# Designing a minibinder for a nucleic acid-binding protein from a Nitrosopumilaceae archaeon

The target is a nucleic acid-binding protein from a Nitrosopumilaceae archaeon, or possibly one domain of it.

Target sequence: MFIFDSTTLIAIFMEAGRPDLVEMLLELDMHLVVPSNVWQHEIIDPTTRNGVAGYVSTGKMTILDINTLEEIDKFRAEVSDPKSYAYGLGELDVILAYKKISPSGTAARCVLDDRPARNLATRLGIKFTGLLGLLDALADRGIMGRGEADEIKRRLRKGGFRMKPASASGDHGRGV

Starting binder sequence: MLSREEKIRKFGGFKGPEYVELLLQRSEEDQFAILRKLVERYGSEDDEEEFEELFRNEPSFYR

The two are predicted to dock like this:
């Protein structure tokens, strides 16, 4: 199960303009899920909104309603730093969804492409990947050509997509 | 000092004026969560410092 943050979805549908990446990611034999609070609160542009809704309507993506707002607010209080910024509903929904699913034995991975979410996952010892890591996985599996993966990366970078390195621990995996 | 709308237009501007208008229609909590992600994705370290400075006095978004 890949559990998507809004940043990754916006990068797929709006920035890269590659909704067909969803089809390719399905070849990795993982469910593609969007937490309900990511969907409701963080995806506002029509291109990404309609793209995700289209894949939900065909069963290729799922809106995952697993966390109540009360549970997310309690989790925010547990993990927040009062001297910094508050975590958003979407990133907390992704990470809390992972924490609920992972003990069940279901293969799960957070897909995070923003620093606050990555920093929280790192603090909690939670493994994650990002869009660049997914593109590498598609290329490594031969689902996408390496040249095509590199072209998508160039297009994202030109559009302002910034790849920030993980902390020195690097426990999210390679290639991000 | 910038108003809240001026702050939204400043940092929402990474995505252009149509996105800013969509963002202005969202709740204050959603605006903050989205703007923080835009600054992190598109901004420099200086933009991130400025974002934190301009929003430091917005306690509803830090708690």
């Amino acid at each position: 199960m890949f559990i998507f943050d809004s940043t990754t979805l916006i990068a797929i549908f709006m920035e890269a303009g590659r909704p067909d990446l969803v089809e390719m990611l399905l070849e990795l034999d993982m469910h593609l899920v969007v937490p309900s609070n990511v969907w409701q609160h963080e995806i506002i542009d029509p291109t990404t909104r309609n793209g995700v809704a289209g894949y939900v309507s065909t069963g290729k993506m799922t809106i995952l309603d697993i966390n109540t707002l009360e549970e997310i607010d309690k989790f925010r209080a547990e993990v927040s730093d009062p001297k910094s910024y508050a975590y958003g509903l979407g990133e907390l929904d992704v990470i809390l969804a992972y924490k609920k699913i992972s003990p069940s034995g279901t293969a799960a991975r957070c897909v995070l492409d923003d620093r606050p979410a990555r920093n929280l996952a790192t603090r909690l010892g939670i493994k994650f990947t990002g869009l660049l890591g997914l593109l590498d996985a598609l290329a490594d599996r031969g689902i996408m050509g390496r040249g095509e993966a590199d072209e998508i990366k160039r297009r994202l970078r030109k559009g302002g997509f910034r790849m920030k390195p993980a902390s020195a621990s690097g426990d999210h995996g390679r290639g991000v | 000092m910038l108003s809240r709308e001026e702050k939204i237009r400043k940092f929402g501007g990474f995505k252009g004026p149509e996105y800013v208008e969509l963002l202005l229609q969202r709740s204050e909590e959603d605006q903050f969560a989205i703007l923080r992600k835009l600054v992190e994705r598109y901004g420099s370290e200086d933009d991130e410092e400025e974002f934190e400075e301009l929003f430091r006095n917005e306690p509803s978004f830090y708690r």

All structures and effects described here are computed predictions, not experimental measurements.

## Glu40Asp

Problem: The starting binder is the first template. What does Glu40Asp, in its third helix, do?

Solution: The substitution is expected to enhance affinity, and this variant becomes the template. Like glutamate, Asp40 lies against target Asp114 and Arg115, forming a salt bridge with Arg115 and a hydrogen bond to its backbone. Contact with target Pro116 is lost, but the backbones of binder residues 40 and 43 now bond to target Lys164, and binder Lys37 pairs with target Glu91. The shorter acid may let the helix sit more snugly while preserving the charge pair.

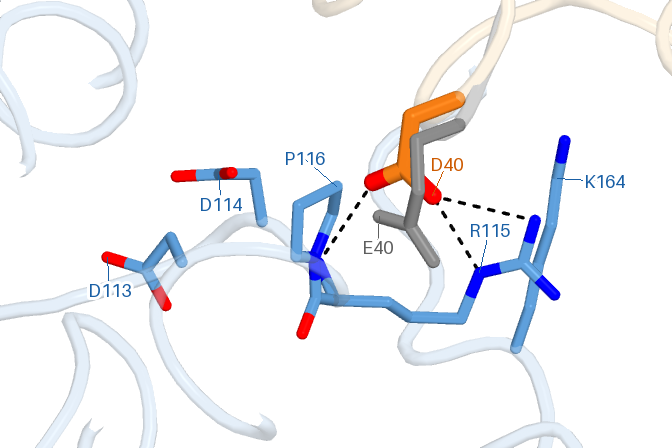
Glu40Asp near target Asp114, Arg115, Pro116 and Lys164, with the old side chain in gray, the new one in orange and target residues in blue. Dashes in these pictures mark polar contacts in a single prediction; a bond that most other predictions lack is treated as absent in the text.

## Asp30Thr and Ala33Tyr

Problem: How does the binder fare with Asp30Thr and Ala33Tyr, both in helix 3?

Solution: This variant is expected to be a weaker binder, so the template stays. In the template, Asp30 hydrogen-bonds to target His41, while Ala33 only grazes target Glu42 and Gly88. The variant cannot be placed reliably on the target. Removing the carboxylate or crowding a small site with a ring could each be responsible.

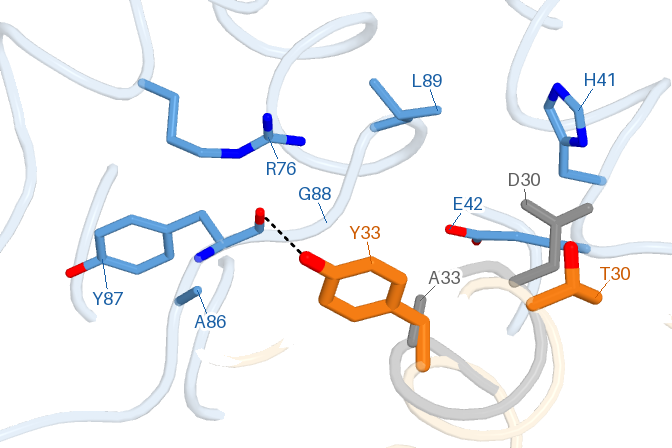
Asp30Thr and Ala33Tyr near target His41, Glu42, Gly88 and Leu89.

## Arg26Tyr and Tyr42Leu

Problem: What follows from Arg26Tyr, in the loop before helix 3, together with Tyr42Leu, at that helix's end?

Solution: The pair is expected to reduce affinity sharply and is dropped. Binder Arg26 rests on target Ile44 and hydrogen-bonds to the backbone of target Gln40, and binder Tyr42 bonds to target Glu15. Leucine cannot make such a side-chain bond, and a rigid tyrosine may not reproduce arginine's reach. With no dependable model of the complex, these explanations remain tentative.

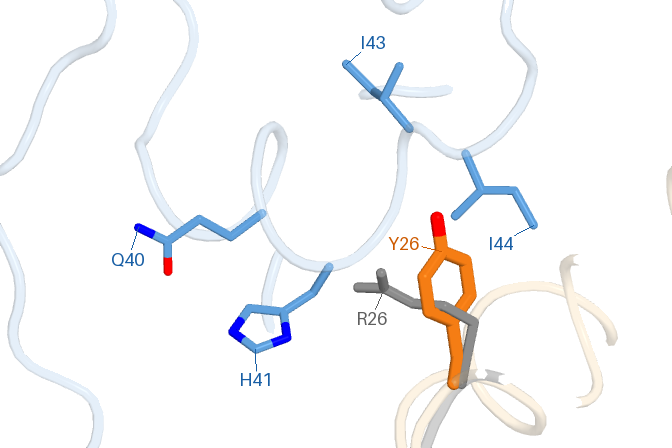
Arg26Tyr near target Gln40, His41 and Ile44, with the variant laid onto the earlier design's pose.

## Asp40Tyr and Tyr62Phe

Problem: What is the effect of Asp40Tyr combined with Tyr62Phe, in the binder's tail?

Solution: The combination is expected to hurt binding, and the template is retained. Tyr40 touches target Pro116 and bonds through its backbone to target Arg162, but gives up the salt bridge and hydrogen bond with Arg115. Phe62 loses the tyrosine's faint contact with target Pro82, Ser84 and Ala86. The missing charge pair seems the likelier cause, although the substitutions are not tested separately.

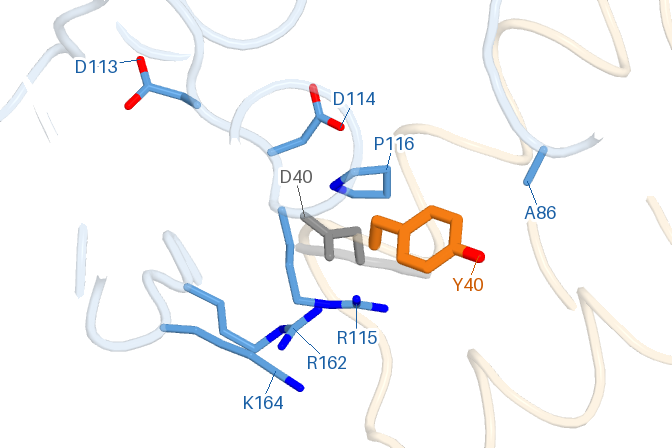
Asp40Tyr near target Asp114, Arg115, Pro116 and Arg162.

## Ala33Ser

Problem: What does adding a hydroxyl to helix 3 through Ala33Ser do?

Solution: Predicted affinity is essentially unchanged, and the variant is not adopted. Where alanine merely brushes the target, Ser33 hydrogen-bonds to target Glu42. The new bond may only repay the cost of taking two polar groups away from water.

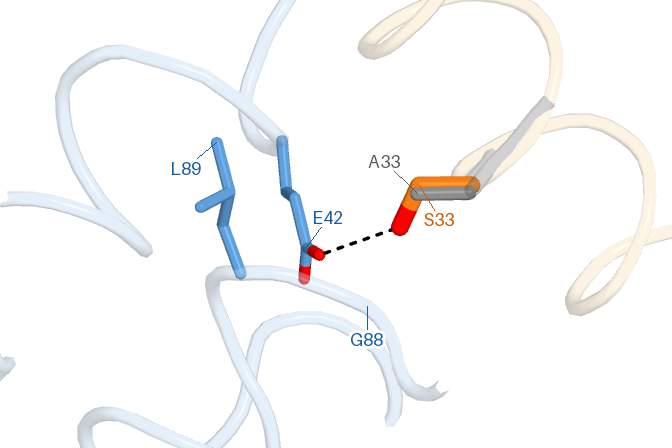
Ala33Ser near target Glu42, Gly88 and Leu89.

## Lys15Tyr

Problem: How does Lys15Tyr, in helix 1, affect the binder?

Solution: This variant is expected to be a much stronger binder and becomes the template. Lys15 touches target Met14 and forms a salt bridge with target Glu15. Tyr15 spreads over target Ile10, Met14 and Glu15, and hydrogen-bonds to the glutamate. The ring probably covers this hydrophobic patch better while its hydroxyl still offers the acid a partner. The predicted gain comes despite losing both bonds to target Lys164 and the one from binder Tyr42 to target Glu15.

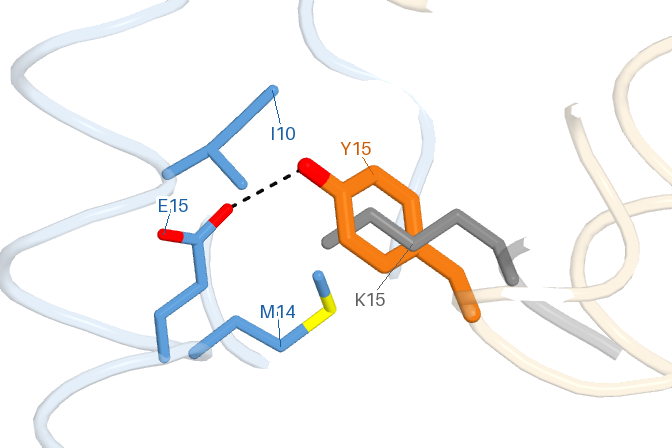
Lys15Tyr near target Ile10, Met14 and Glu15.

## Asp40Glu and Arg41Tyr

Problem: What happens when neighbors in helix 3 receive Asp40Glu and Arg41Tyr?

Solution: A large reduction in affinity is expected, and neither substitution is kept. Binder Arg41 pairs with target Glu15 and hydrogen-bonds to the backbones of target Gly159 and Gly160. Tyr41 loses these polar links and simply leans on target Asp113 and Phe161. Glu40 retains only contact with target Pro116, losing its hold on Arg115. Two adjacent anchors disappear together, so their shares of the effect are unknown.

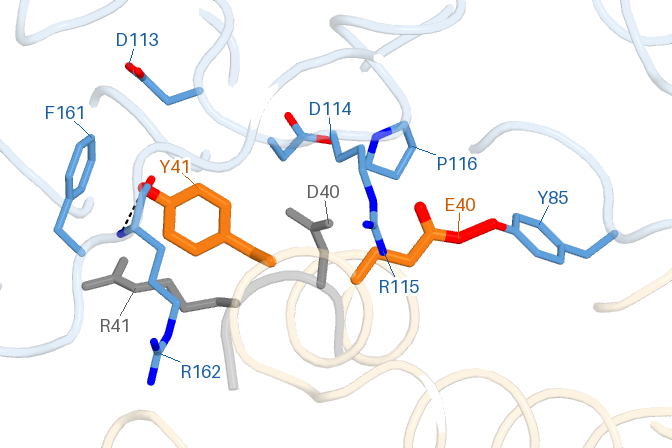
Asp40Glu and Arg41Tyr near target Asp113, Arg115, Pro116 and Phe161.

## Ala33Ser and Glu48Asn

Problem: What does Ala33Ser do when joined by Glu48Asn, in helix 4?

Solution: Together they are expected to help binding, and both enter the template. Ser33 sits against target Glu42 and Gly88 and hydrogen-bonds to the backbone of Leu89, while binder Phe32 gains contact with target Tyr87. Asn48 gives up the salt bridge to target Arg115, which binder Glu45 takes over. Serine alone made no predicted difference on an earlier template and Asn48 is never tried alone, so the credit belongs to the pair.

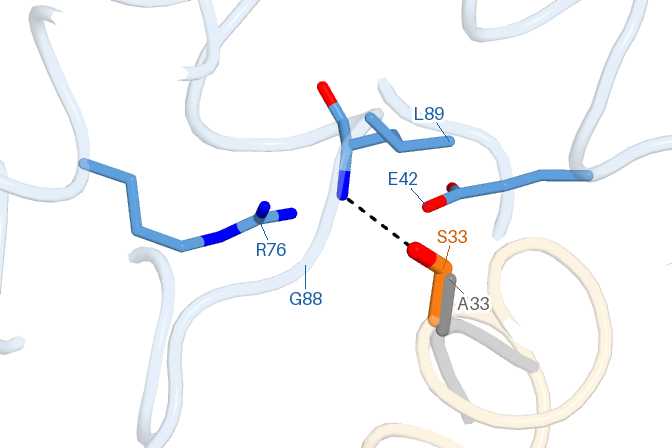
Ala33Ser near target Glu42, Gly88 and Leu89.

## Glu45Asp

Problem: What comes of shortening an acid in the binder's fourth helix with Glu45Asp?

Solution: Affinity is expected to stay about the same, and the template stands. Binder Asp45 keeps the salt bridge to target Arg115, suggesting that either acid can reach this flexible partner. New contacts from binder Lys37 to target Glu42 and from binder Tyr62 to target Ala86 bring no net predicted gain.

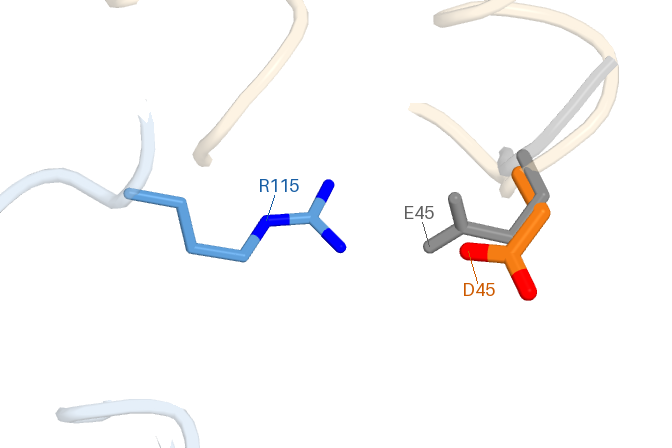
Glu45Asp beside target Arg115.

## Glu52Lys

Problem: How does the charge reversal Glu52Lys, in helix 4, play out?

Solution: It is expected to hurt binding badly and is discarded. Binder Glu52 lies along target Tyr85 and Ala86 and hydrogen-bonds to the Ala86 backbone. Lys52 keeps only the Tyr85 contact, plausibly because its amine cannot accept a bond from a backbone NH. Binder Phe32 and Ser33 also lose contact with target Tyr87 and Gly88, hinting that the whole loop is held less well.

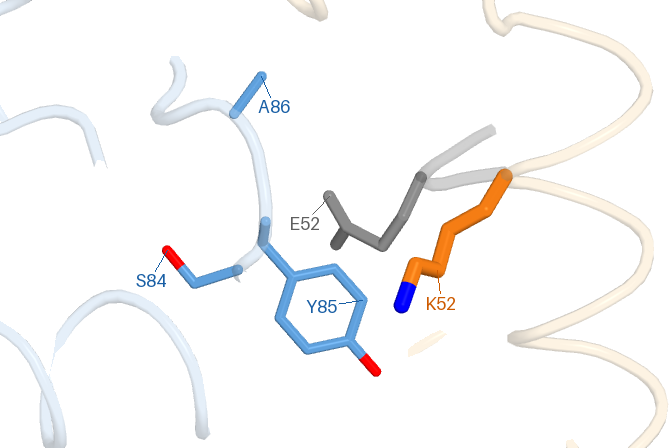
Glu52Lys near target Ser84, Tyr85 and Ala86.

## Glu45Asp and Glu52Asp

Problem: What if helix 4 carries both Glu45Asp and Glu52Asp?

Solution: No appreciable change in affinity is expected, so the template remains. Binder Asp52 still touches target Tyr85 and bonds to the Ala86 backbone, consistent with the carboxylate mattering more than its reach. Binder Asp45 now only skims target Arg115, so that salt bridge appears dispensable here.

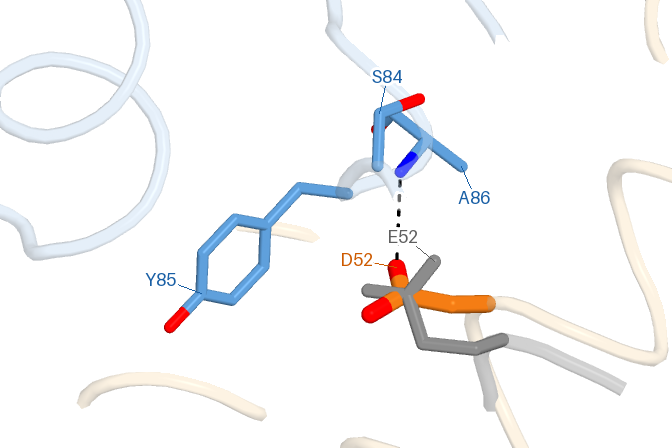
Glu52Asp near target Ser84, Tyr85 and Ala86.

## Tyr15Phe and Glu52Asp

Problem: How does the binder respond to Tyr15Phe, in helix 1, alongside Glu52Asp?

Solution: The result is expected to be a far weaker binder and is set aside. Phe15 still covers target Ile10 and Met14 but has no hydroxyl to bond with target Glu15. Asp52 this time makes no lasting contact with the target. Its tolerance in the previous variant points toward the missing hydroxyl, but both sites lose a bond, so the cause is not isolated.

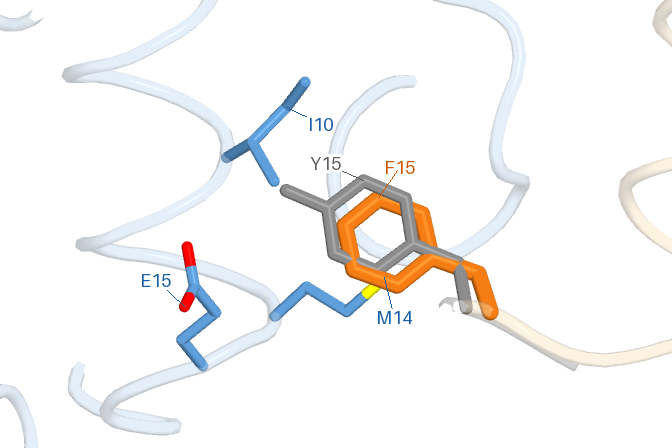
Tyr15Phe near target Ile10, Met14 and Glu15.

## Phe32Tyr

Problem: What is the consequence of Phe32Tyr, in helix 3?

Solution: The substitution is expected to be roughly neutral and is not carried forward. Binder Phe32 lies across target Ala86, Tyr87 and Gly88, whereas Tyr32 has no consistent contact. New interactions elsewhere, including salt bridges from binder Lys37 to target Glu42 and from binder Arg63 to target Asp73, may offset the loss.

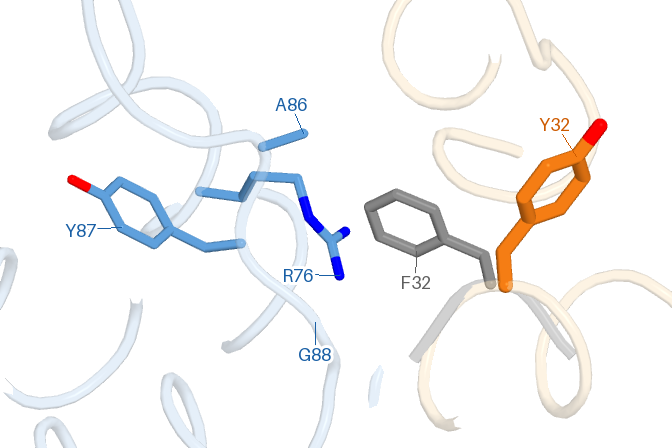
Phe32Tyr near target Ala86, Tyr87 and Gly88.

## Arg26Phe and Asp40Glu

Problem: What do Arg26Phe and Asp40Glu, at opposite ends of helix 3, do together?

Solution: They are expected to reduce affinity greatly, and the template is unchanged. The modelled placement is too uncertain to give contacts. Phenylalanine cannot replace the hydrogen bond from binder Arg26 to the target's Gln40 backbone, and Glu40 undoes the earlier shortening beside target Arg115. Both aromatic replacements of Arg26 leave the pose uncertain, though each comes with a second substitution.

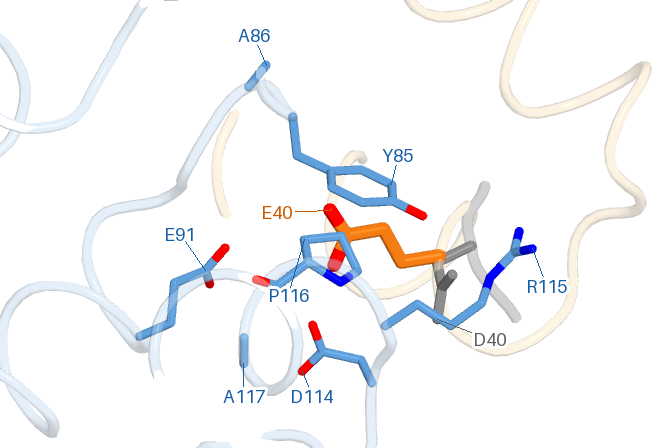
Asp40Glu near target Asp114, Arg115 and Pro116, with the variant laid onto the earlier design's pose.

## Lys37Arg

Problem: What does exchanging one base for another through Lys37Arg, in helix 3, do?

Solution: A much weaker binder is expected, so lysine stays. Binder Lys37 forms salt bridges with a cluster of target acids: Asp5, Glu91 and Asp114. Arg37 makes none of these and only grazes target Ser6, Thr7 and Glu42. The broad, flat guanidinium group probably cannot occupy the spot that suits lysine's compact amine, despite carrying the same charge.

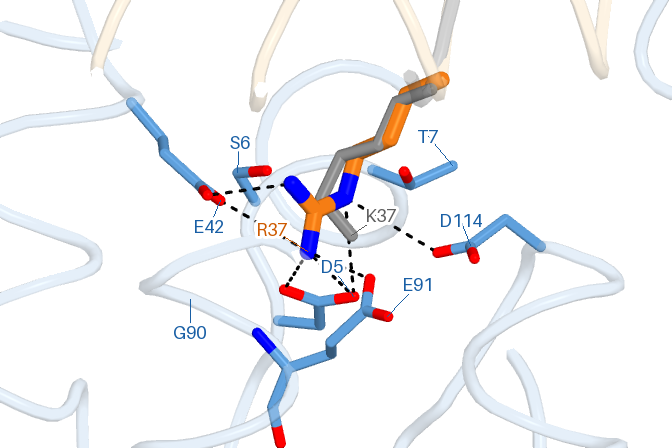
Lys37Arg near target Asp5, Ser6, Thr7, Glu42, Glu91 and Asp114.

## Lys7Tyr

Problem: How does Lys7Tyr, early in helix 1, affect binding?

Solution: Predicted affinity hardly moves, and the template is kept. Neither side chain has a persistent contact with the target, so the ring apparently finds no surface to cover. Binder Phe32 and Ser33 lose some contacts and binder Leu22 gains one with target Pro46, with no net predicted effect.

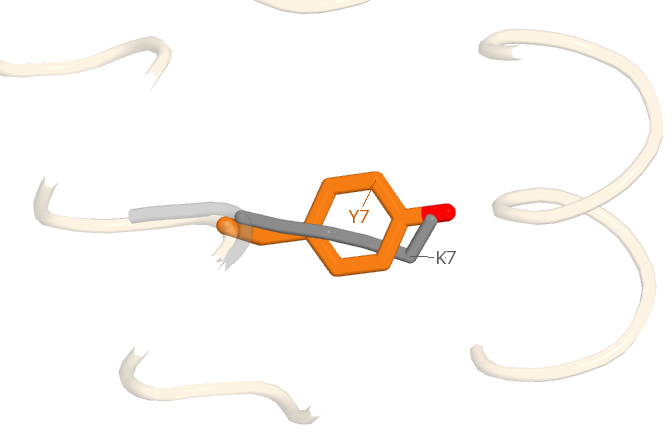
Lys7Tyr, with no target residue close enough to be drawn.

## Glu52Arg

Problem: What happens with Glu52Arg in helix 4?

Solution: This substitution is expected to hurt binding severely and is not retained. Like lysine, Arg52 touches target Tyr85 but loses the bond to the Ala86 backbone, and binder Phe32 and Ser33 again slip from target Tyr87 and Gly88. The matching results for two bases support the inference that this position needs a hydrogen-bond acceptor.

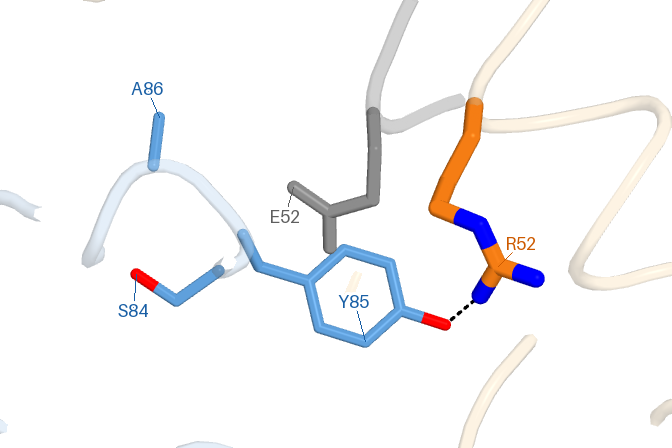
Glu52Arg near target Ser84, Tyr85 and Ala86.

## Phe32Asn

Problem: What is the effect of a small polar residue in helix 3, introduced by Phe32Asn?

Solution: Affinity is expected to fall steeply, and the variant is dropped. Asn32 leaves target Ala86, Tyr87 and Gly88, and the binder shifts. Its Tyr15 loses the bond to target Glu15, while its Tyr19 and Leu22 slide from target Ile44 to Pro46. Since Tyr32 also loses the local contacts without a predicted penalty, an aromatic ring may matter more for maintaining the binder's shape or orientation.

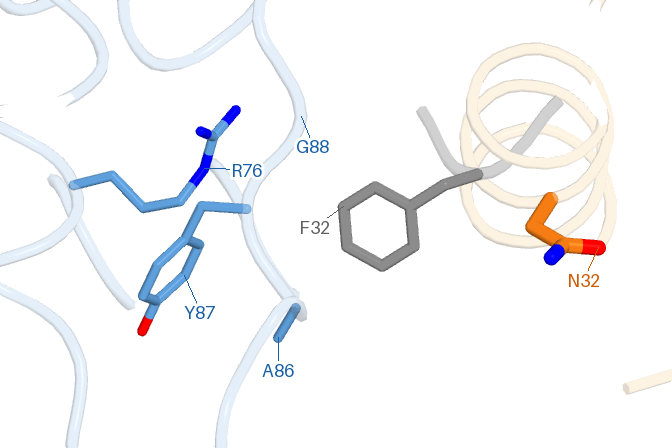
Phe32Asn near target Ala86, Tyr87 and Gly88.

## Phe51Pro

Problem: What does Phe51Pro, within helix 4, do to the binder?

Solution: It is expected to make a far weaker binder, and the template stays. Phe51 has no regular contact with the target, and Pro51 just brushes target Ala137 in a shifted pose. Binder Asp40 and Arg41 lose their bonds to the backbones of target Arg115 and Gly160. The effect is probably indirect, since proline disrupts helices and the lost ring may support the binder's fold.

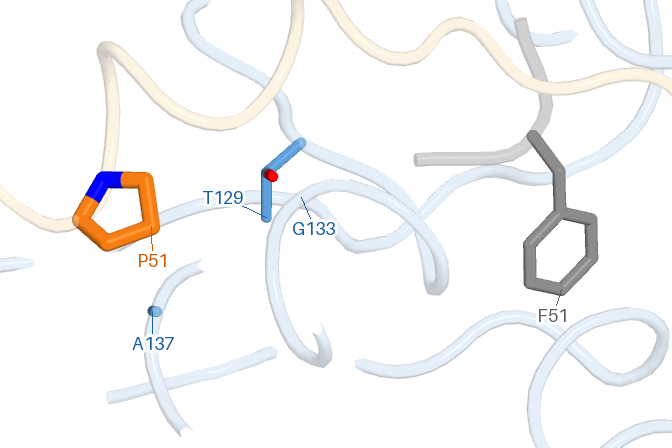
Phe51Pro near target Thr129, Gly133 and Ala137, with the old binder laid onto the new pose.

## The final design

The best design overall is the template established by Ala33Ser and Glu48Asn, which also carries Glu40Asp and Lys15Tyr. It is expected to be a much stronger binder than the starting design, and its interface is predicted with confidence.

Final binder sequence: MLSREEKIRKFGGFYGPEYVELLLQRSEEDQFSILRKLVDRYGSEDDNEEFEELFRNEPSFYR

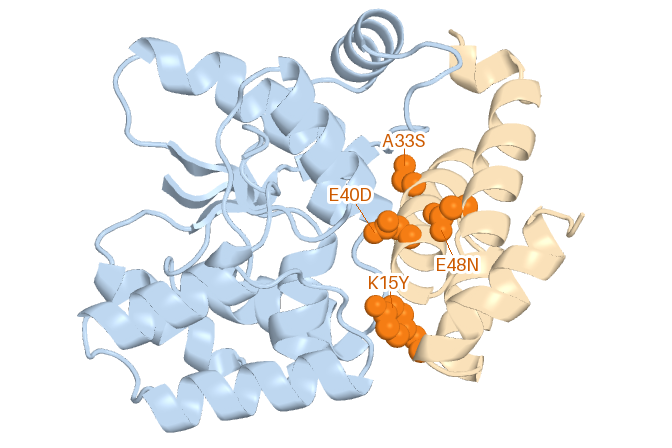
The whole final complex, with the target in pale blue, the binder in pale orange and the side chains that differ from the start as orange spheres.

## What this target wants from a binder

The predictions favor a third helix that matches the target's charges with side chains of the proper size. Binder position 37 needs lysine for the Asp5, Glu91 and Asp114 cluster, and position 40 does best with aspartate beside target Arg115. Arg41, which links target Glu15 and Gly160, is worth preserving, as are Arg26 and Asp30 beside target Gln40 and His41, although these three are only changed in pairs with other residues.

Around that helix, the predictions favor tyrosine at binder position 15, with its ring on target Ile10 and Met14 and its hydroxyl on Glu15. They also favor an aromatic residue at 32, a small one at 33 (serine, together with Asn48) and an acid at 52 for the target's Ala86 backbone. Binder Tyr19, Leu22, Leu23 and Ile34 surround target Ile44 with hydrophobic contacts, but are never varied. Position 45 accepts either acid, and position 7 tolerates tyrosine.

The substitutions to avoid, according to the predictions, are arginine at 37, a base at 52, asparagine at 32 and proline at 51. Aromatic replacements at 26, 33, 40 and 41, and the removal of the Tyr15 hydroxyl, are also suspect, since each appears only in paired variants expected to bind more weakly.